# Substitutions in a minibinder against a Chloroflexota anti-sigma factor antagonist

The target is an anti-sigma factor antagonist from Chloroflexota.

Target sequence: MIDIQISNMEKATLVEVSGRIDSSNADQLGSALTGTVSNGQTQIVLDLSAVEYMSSAGLREIVSVYRKLEAASGDLRIAQPSVRVMDVLEMSGLDTMLQIYPTQVDALGSD

Starting binder sequence: ESELARALVEAAKKIVEESKDGADAVEVPLDGGDVIFLYYSSKRGRVVAFIDVDDDDDDIEVVSEEDRAAVLALIQRLRQ

All structures and binding effects described here are computed, not measured.

## Trial 1: D24A and I60V

Following D24A and I60V, the binder is predicted to bind about as strongly as before. Ala24 gives up a salt bridge to target Arg67, which instead hydrogen-bonds to the backbone of binder Ala23, perhaps in compensation. The shorter Val60 still touches target Ser56 but no longer reaches Met91. The starting design remains the template, the best design so far.

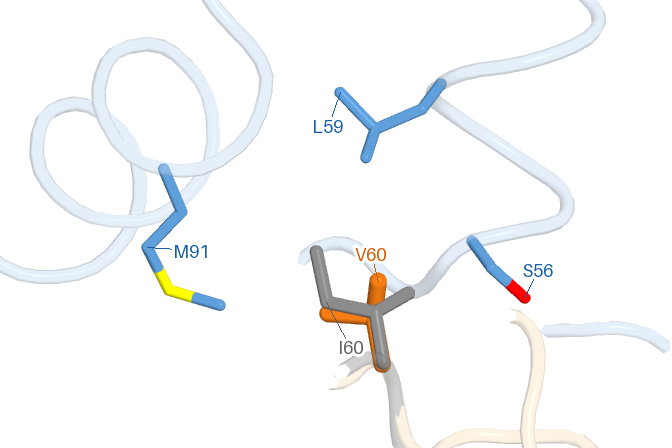
I60V near target Ser56, Leu59 and Met91, with the old side chain gray, the new one orange and target residues blue. Throughout, dashed lines are the polar contacts of just the one model drawn; the description keeps to bonds found in a majority of the models.

## Trial 2: R44K and D52E

The predicted outcome of R44K and D52E is a large loss of binding. In a binder loop, Lys44 trades a hydrogen bond to target Tyr66 for contact with Thr96. On the binder's third strand, Glu52 keeps the salt bridge to target Arg60 but loses the hydrogen bond to Ser56, possibly because it is too long. Neither substitution is kept.

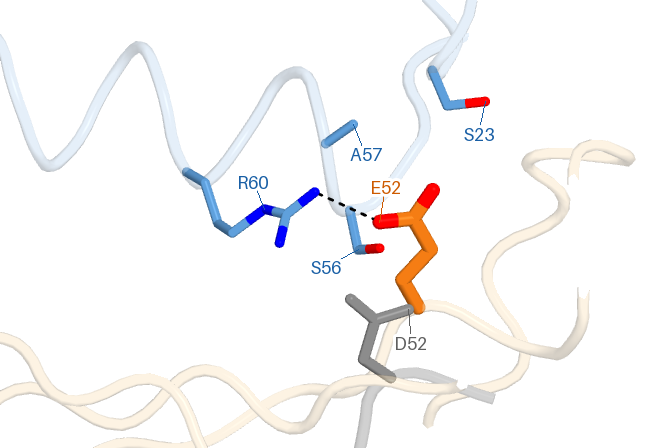
D52E with target Ser23, Ser56, Ala57 and Arg60.

## Trial 3: E27V and R68L

E27V with R68L likely disfavors complex formation strongly, and no reliable pose emerges. In the template, Glu27 forms a salt bridge with target Arg60, and Arg68 hydrogen-bonds to the backbone of target Met91. Nonpolar side chains can do neither, so either substitution may be responsible. The template stands.

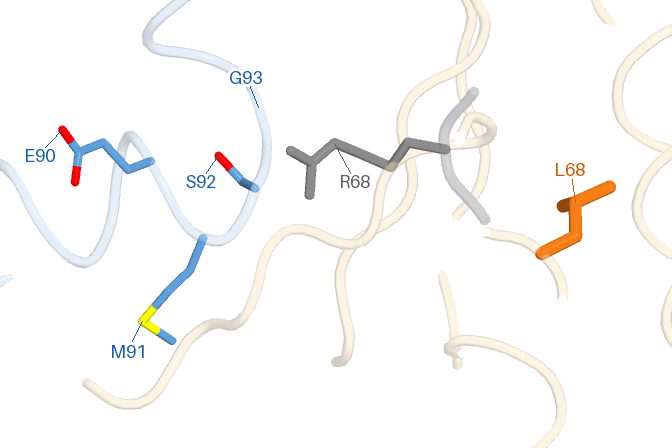
R68L, overlaid on the template's pose, near target Glu90, Met91, Ser92 and Gly93.

## Trial 4: E27L and R46Q

If the binder carries E27L and R46Q, it is expected to bind far less strongly. The model cannot place it with confidence. Leu27 again removes a charged partner of target Arg60, while Gln46 shortens a side chain that lay against target Met97. Both are discarded.

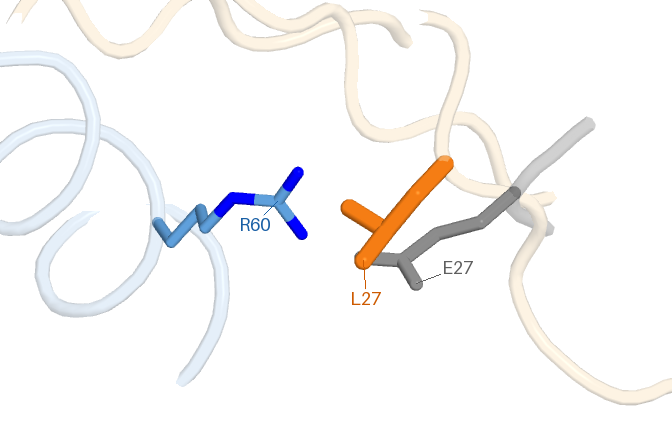
E27L, superposed on the template's pose, beside target Arg60.

## Trial 5: D52N and I60W

Following D52N and I60W, modelled binding is much weaker, with no dependable pose. Asn52 can still form hydrogen bonds but lacks the charge that paired with target Arg60. Tryptophan may also be too bulky where binder Ile60 met target Ser56 and Met91. The template is unchanged.

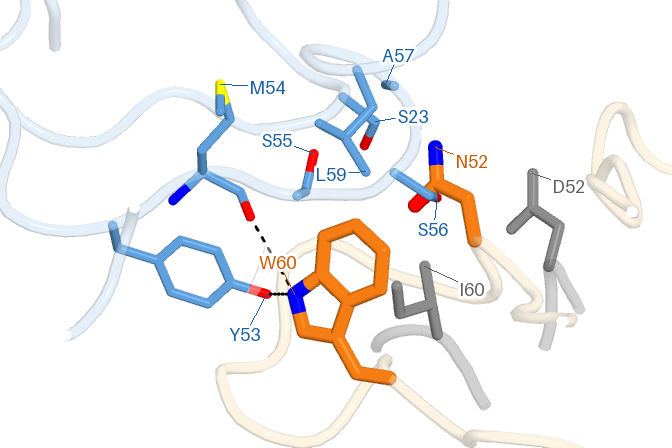
I60W and D52N with target Ser23, Tyr53, Ser56 and Leu59.

## Trial 6: F50L and D57Q

The computed outcome of F50L and D57Q is a steep loss of binding, leaving the pose uncertain. Leu50 removes the aromatic ring that rested on target Leu59 and Ser92. Gln57 replaces a loop aspartate that hydrogen-bonded to target Ser23. Their effects cannot be separated, and neither is retained.

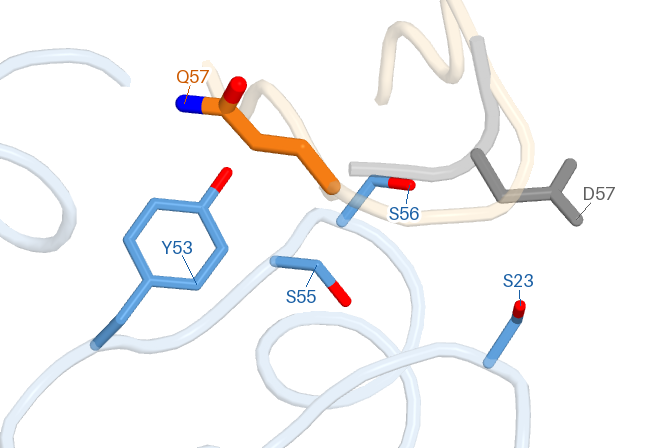
D57Q, laid onto the template's pose, near target Ser23, Tyr53, Ser55 and Ser56.

## Trial 7: K43R and R46K

K43R with R46K likely favors complex formation. Arg43 lies against target Glu70, as the lysine did. Lys46 keeps the contact with target Met97 and also reaches Thr96, hydrogen-bonding to its backbone. Elsewhere, binder Asp58 gains hydrogen bonds to target Ser23 and Ser56. These added polar contacts plausibly explain the gain, though neither substitution can be credited alone. This variant becomes the template.

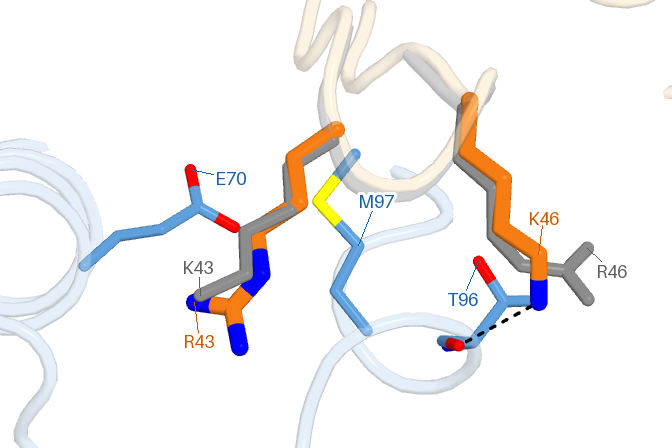
R46K and K43R with target Glu70, Thr96 and Met97.

## Trial 8: D24A and D58G

If the new template receives D24A and D58G, it is predicted to bind more strongly. As in trial 1, the salt bridge from position 24 to target Arg67 gives way to a backbone hydrogen bond from binder Ala23. Gly58 loses the bonds to target Ser23 but keeps its backbone bonds to Ser56. Glycine's flexibility may ease this loop geometry, although the contacts alone do not explain the gain. Both substitutions are carried forward.

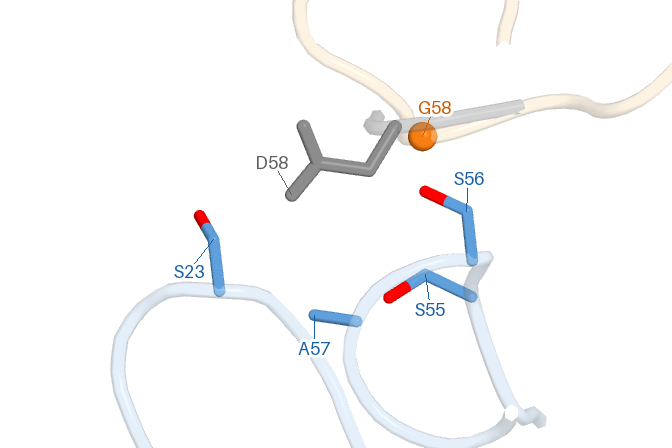
D58G with target Ser23, Ser55, Ser56 and Ala57.

## Trial 9: F50W and D59S

Following F50W and D59S, predicted binding is about as strong as before. Trp50 keeps the contacts with target Leu59 and Ser92 and extends to Val63 and Leu94, so this hydrophobic patch appears to accept a larger ring. Binder Lys46 and Val48 lose some packing, which may offset that. Ser59, like the aspartate, only grazes target Tyr53. The template stays.

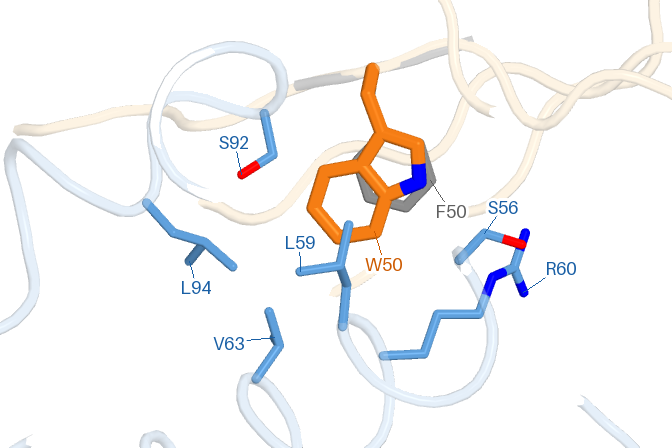
F50W among target Leu59, Val63, Ser92 and Leu94.

## Trial 10: R44K and D59S

The modelled outcome of R44K and D59S is no real change in binding. Lys44 rests on target Tyr66 instead of hydrogen-bonding to it, binder Tyr39 loses its bond to target Glu70, and Ser59 remains peripheral. Tolerance of R44K here points to D52E as the likelier cause of the loss in trial 2, although the templates differ. Neither substitution is adopted.

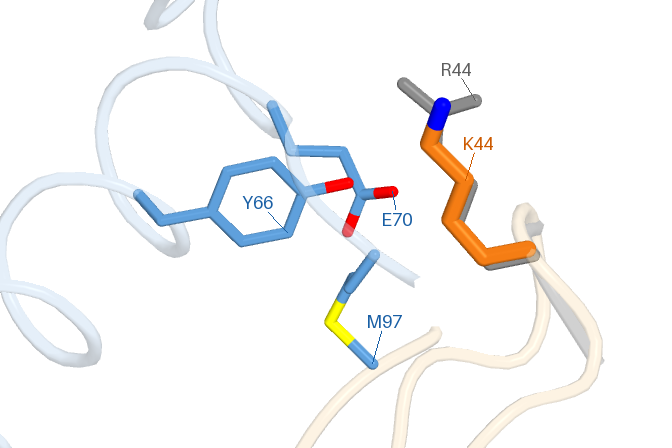
R44K with target Tyr66, Glu70 and Met97.

## Trial 11: A23R and Y39T

A23R with Y39T likely disfavors complex formation severely, and no credible pose is found. On the binder's second strand, Tyr39 spans target Val63, Tyr66, Arg67 and Met97 and hydrogen-bonds to Glu70, a reach that threonine cannot match. Arg23 also puts a positive charge where the binder backbone meets target Arg67. Both are dropped.

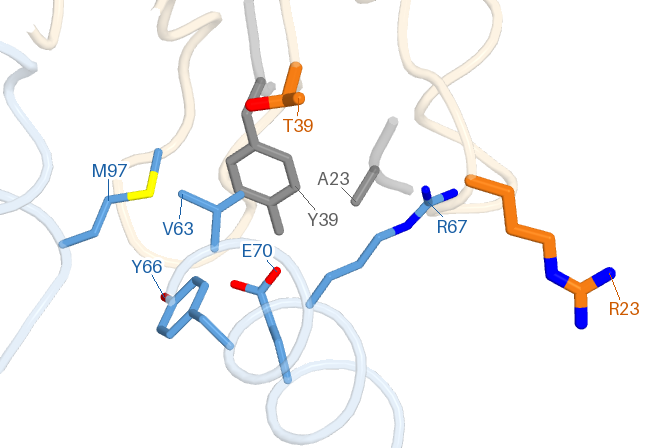
Y39T and A23R, overlaid on the template's pose, with target Val63, Tyr66, Arg67, Glu70 and Met97.

## Trial 12: V47P and F50R

If V47P and F50R are introduced, the binder is expected to bind much less strongly. Its placement becomes unreliable. Val47 hardly contacts target Met97, but proline lacks a backbone NH and may distort the binder's third strand. Arg50 brings charge to a position that packed against target Leu59. The template is retained.

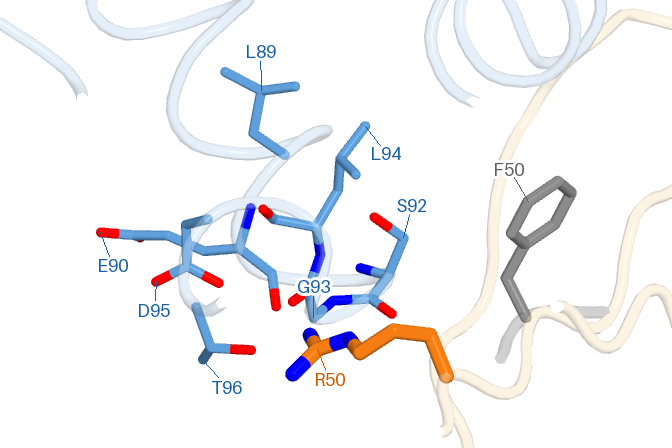
F50R, superposed on the template's pose, with target Leu89, Ser92, Gly93 and Leu94.

## Trial 13: A49H and V62Y

Following A49H and V62Y, computed binding is far weaker. His49 preserves the backbone hydrogen bond with target Ser92, and Tyr62 adds contact with Ser92 to the existing one with target Met91. The contacts do not account for the loss, though the larger side chains may strain the binder. Neither is kept.

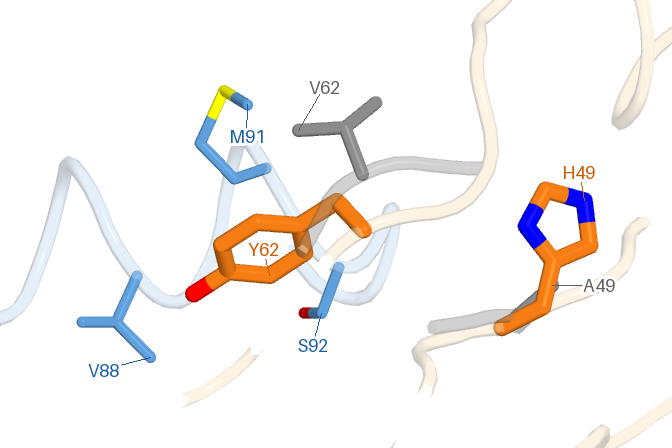
V62Y and A49H with target Val88, Met91 and Ser92.

## Trial 14: A23N and F50G

The predicted outcome of A23N and F50G is a major loss of binding, without a trustworthy pose. Position 23 contacted target Arg67 through its backbone, which asparagine could in principle still do. Gly50 is the likelier cause, since it removes all side-chain packing on target Leu59 and may loosen the strand. The template stands.

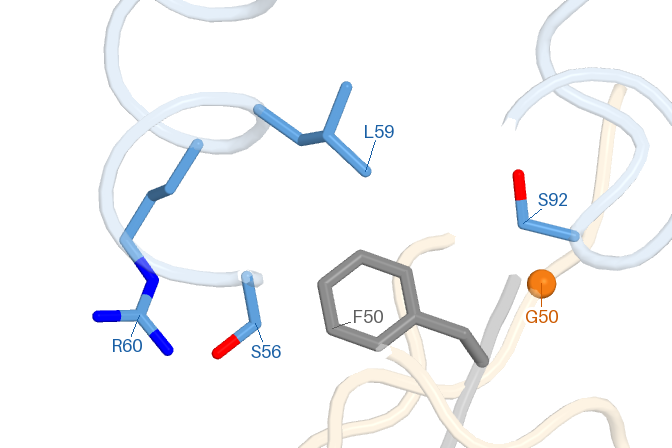
F50G with target Ser56, Leu59, Arg60 and Ser92.

## Trial 15: A49I and D57E

A49I with D57E likely disfavors complex formation. Ile49 and Glu57 keep their backbone hydrogen bonds to target Ser92 and Tyr53, respectively. However, binder Lys46 loses its bond to target Thr96, and binder Ile60 leaves target Met91. New packing by binder Phe50 and Arg68 apparently does not compensate. Both substitutions are discarded.

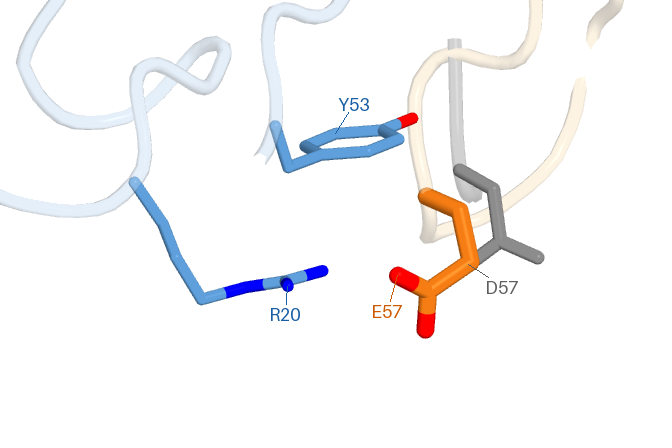
D57E with target Arg20 and Tyr53.

## Trial 16: E27M and F50D

If the binder carries E27M and F50D, it is predicted to bind far less strongly. No pose is well supported. Met27 cannot form the salt bridge to target Arg60, and Asp50 places a small, charged group where a ring covered target Leu59. Either could explain the loss. The template is unchanged.

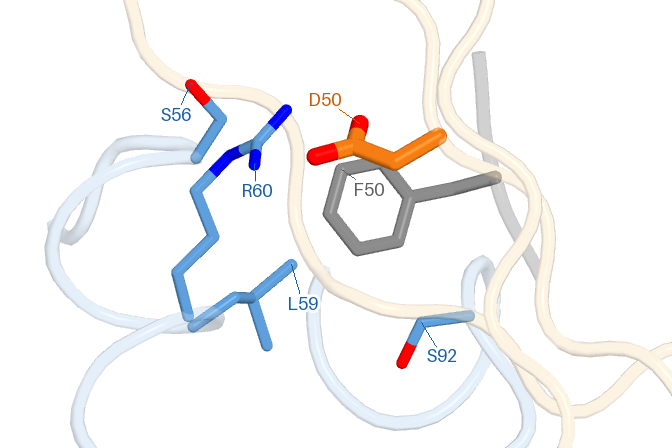
F50D, laid onto the template's pose, with target Ser56, Leu59, Arg60 and Ser92.

## Trial 17: A24G and E27K

Following A24G and E27K, modelled binding is much weaker. Gly24, like the alanine, makes little contact with target Arg67. Lys27 replaces the salt bridge to target Arg60 with a like-charge pairing, and repulsion is a plausible cause. Binder Asp57 also loses its bond to target Tyr53 and approaches the similarly negative target Asp22. Neither substitution is retained.

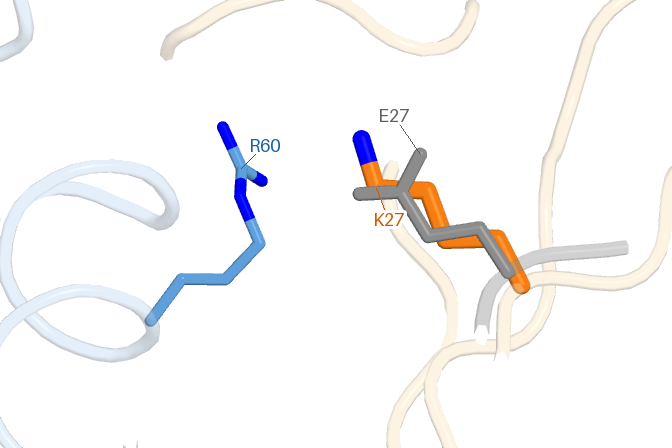
E27K beside target Arg60.

## Trial 18: A49I and G58Y

The computed outcome of A49I and G58Y is a large loss of binding, with the pose unresolved. Tyr58 may crowd the loop where the glycine backbone bonded to target Ser56. Ile49 adds bulk beside the backbone bond to target Ser92; it accompanied a smaller loss in trial 15, so Tyr58 may add to the damage. The template stays.

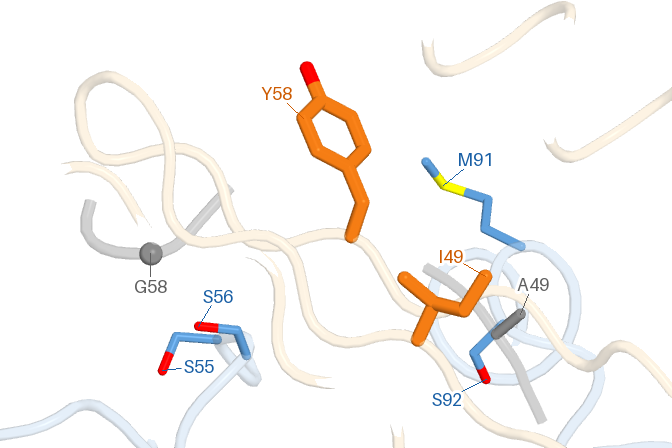
G58Y and A49I, overlaid on the template's pose, with target Ser55, Ser56, Met91 and Ser92.

## The final design

The best design is that of trial 8, carrying D24A, K43R, R46K and D58G. It is predicted to bind far more strongly than the starting design, and its interface is modelled with confidence. Target Arg67 forms a salt bridge with binder Asp21, and binder Arg43 hydrogen-bonds to the backbone of target Glu70.

Final binder sequence: ESELARALVEAAKKIVEESKDGAAAVEVPLDGGDVIFLYYSSRRGKVVAFIDVDDDDGDIEVVSEEDRAAVLALIQRLRQ

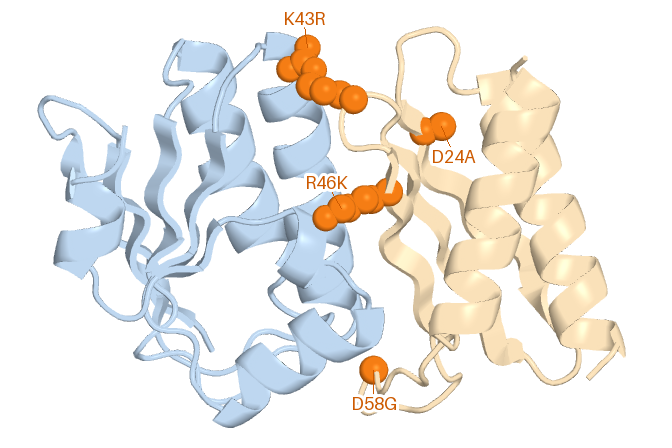
The final complex, with the target pale blue, the binder pale orange and side chains that differ from the start as orange spheres.

## What the predictions favor

The predictions favor aromatic and nonpolar side chains over the target's Leu59, Val63, Leu94 and Met97, supplied by binder Phe37, Tyr39, Val48 and Phe50. Tryptophan is tolerated at binder position 50, whereas every variant with a nonaromatic residue there fares much worse. Binder Ile60 and Val62 cover target Met91.

Target Arg60 appears to need acidic partners, with glutamate at binder position 27 and the shorter aspartate at 52. Near target Glu70 and Thr96, the favored pair is binder Arg43 and Lys46. Backbone hydrogen bonds from binder Ala23, Ala49, Asp57 and Gly58 complete the interface, while the acids at binder positions 24 and 59 seem dispensable.

Because substitutions come in pairs, individual preferences are inferences. On that basis, the predictions argue against removing or reversing the charges facing target Arg60, shrinking binder Tyr39 or Phe50, placing proline in the binder's third strand, and adding bulk at binder positions 49, 58, 60 and 62.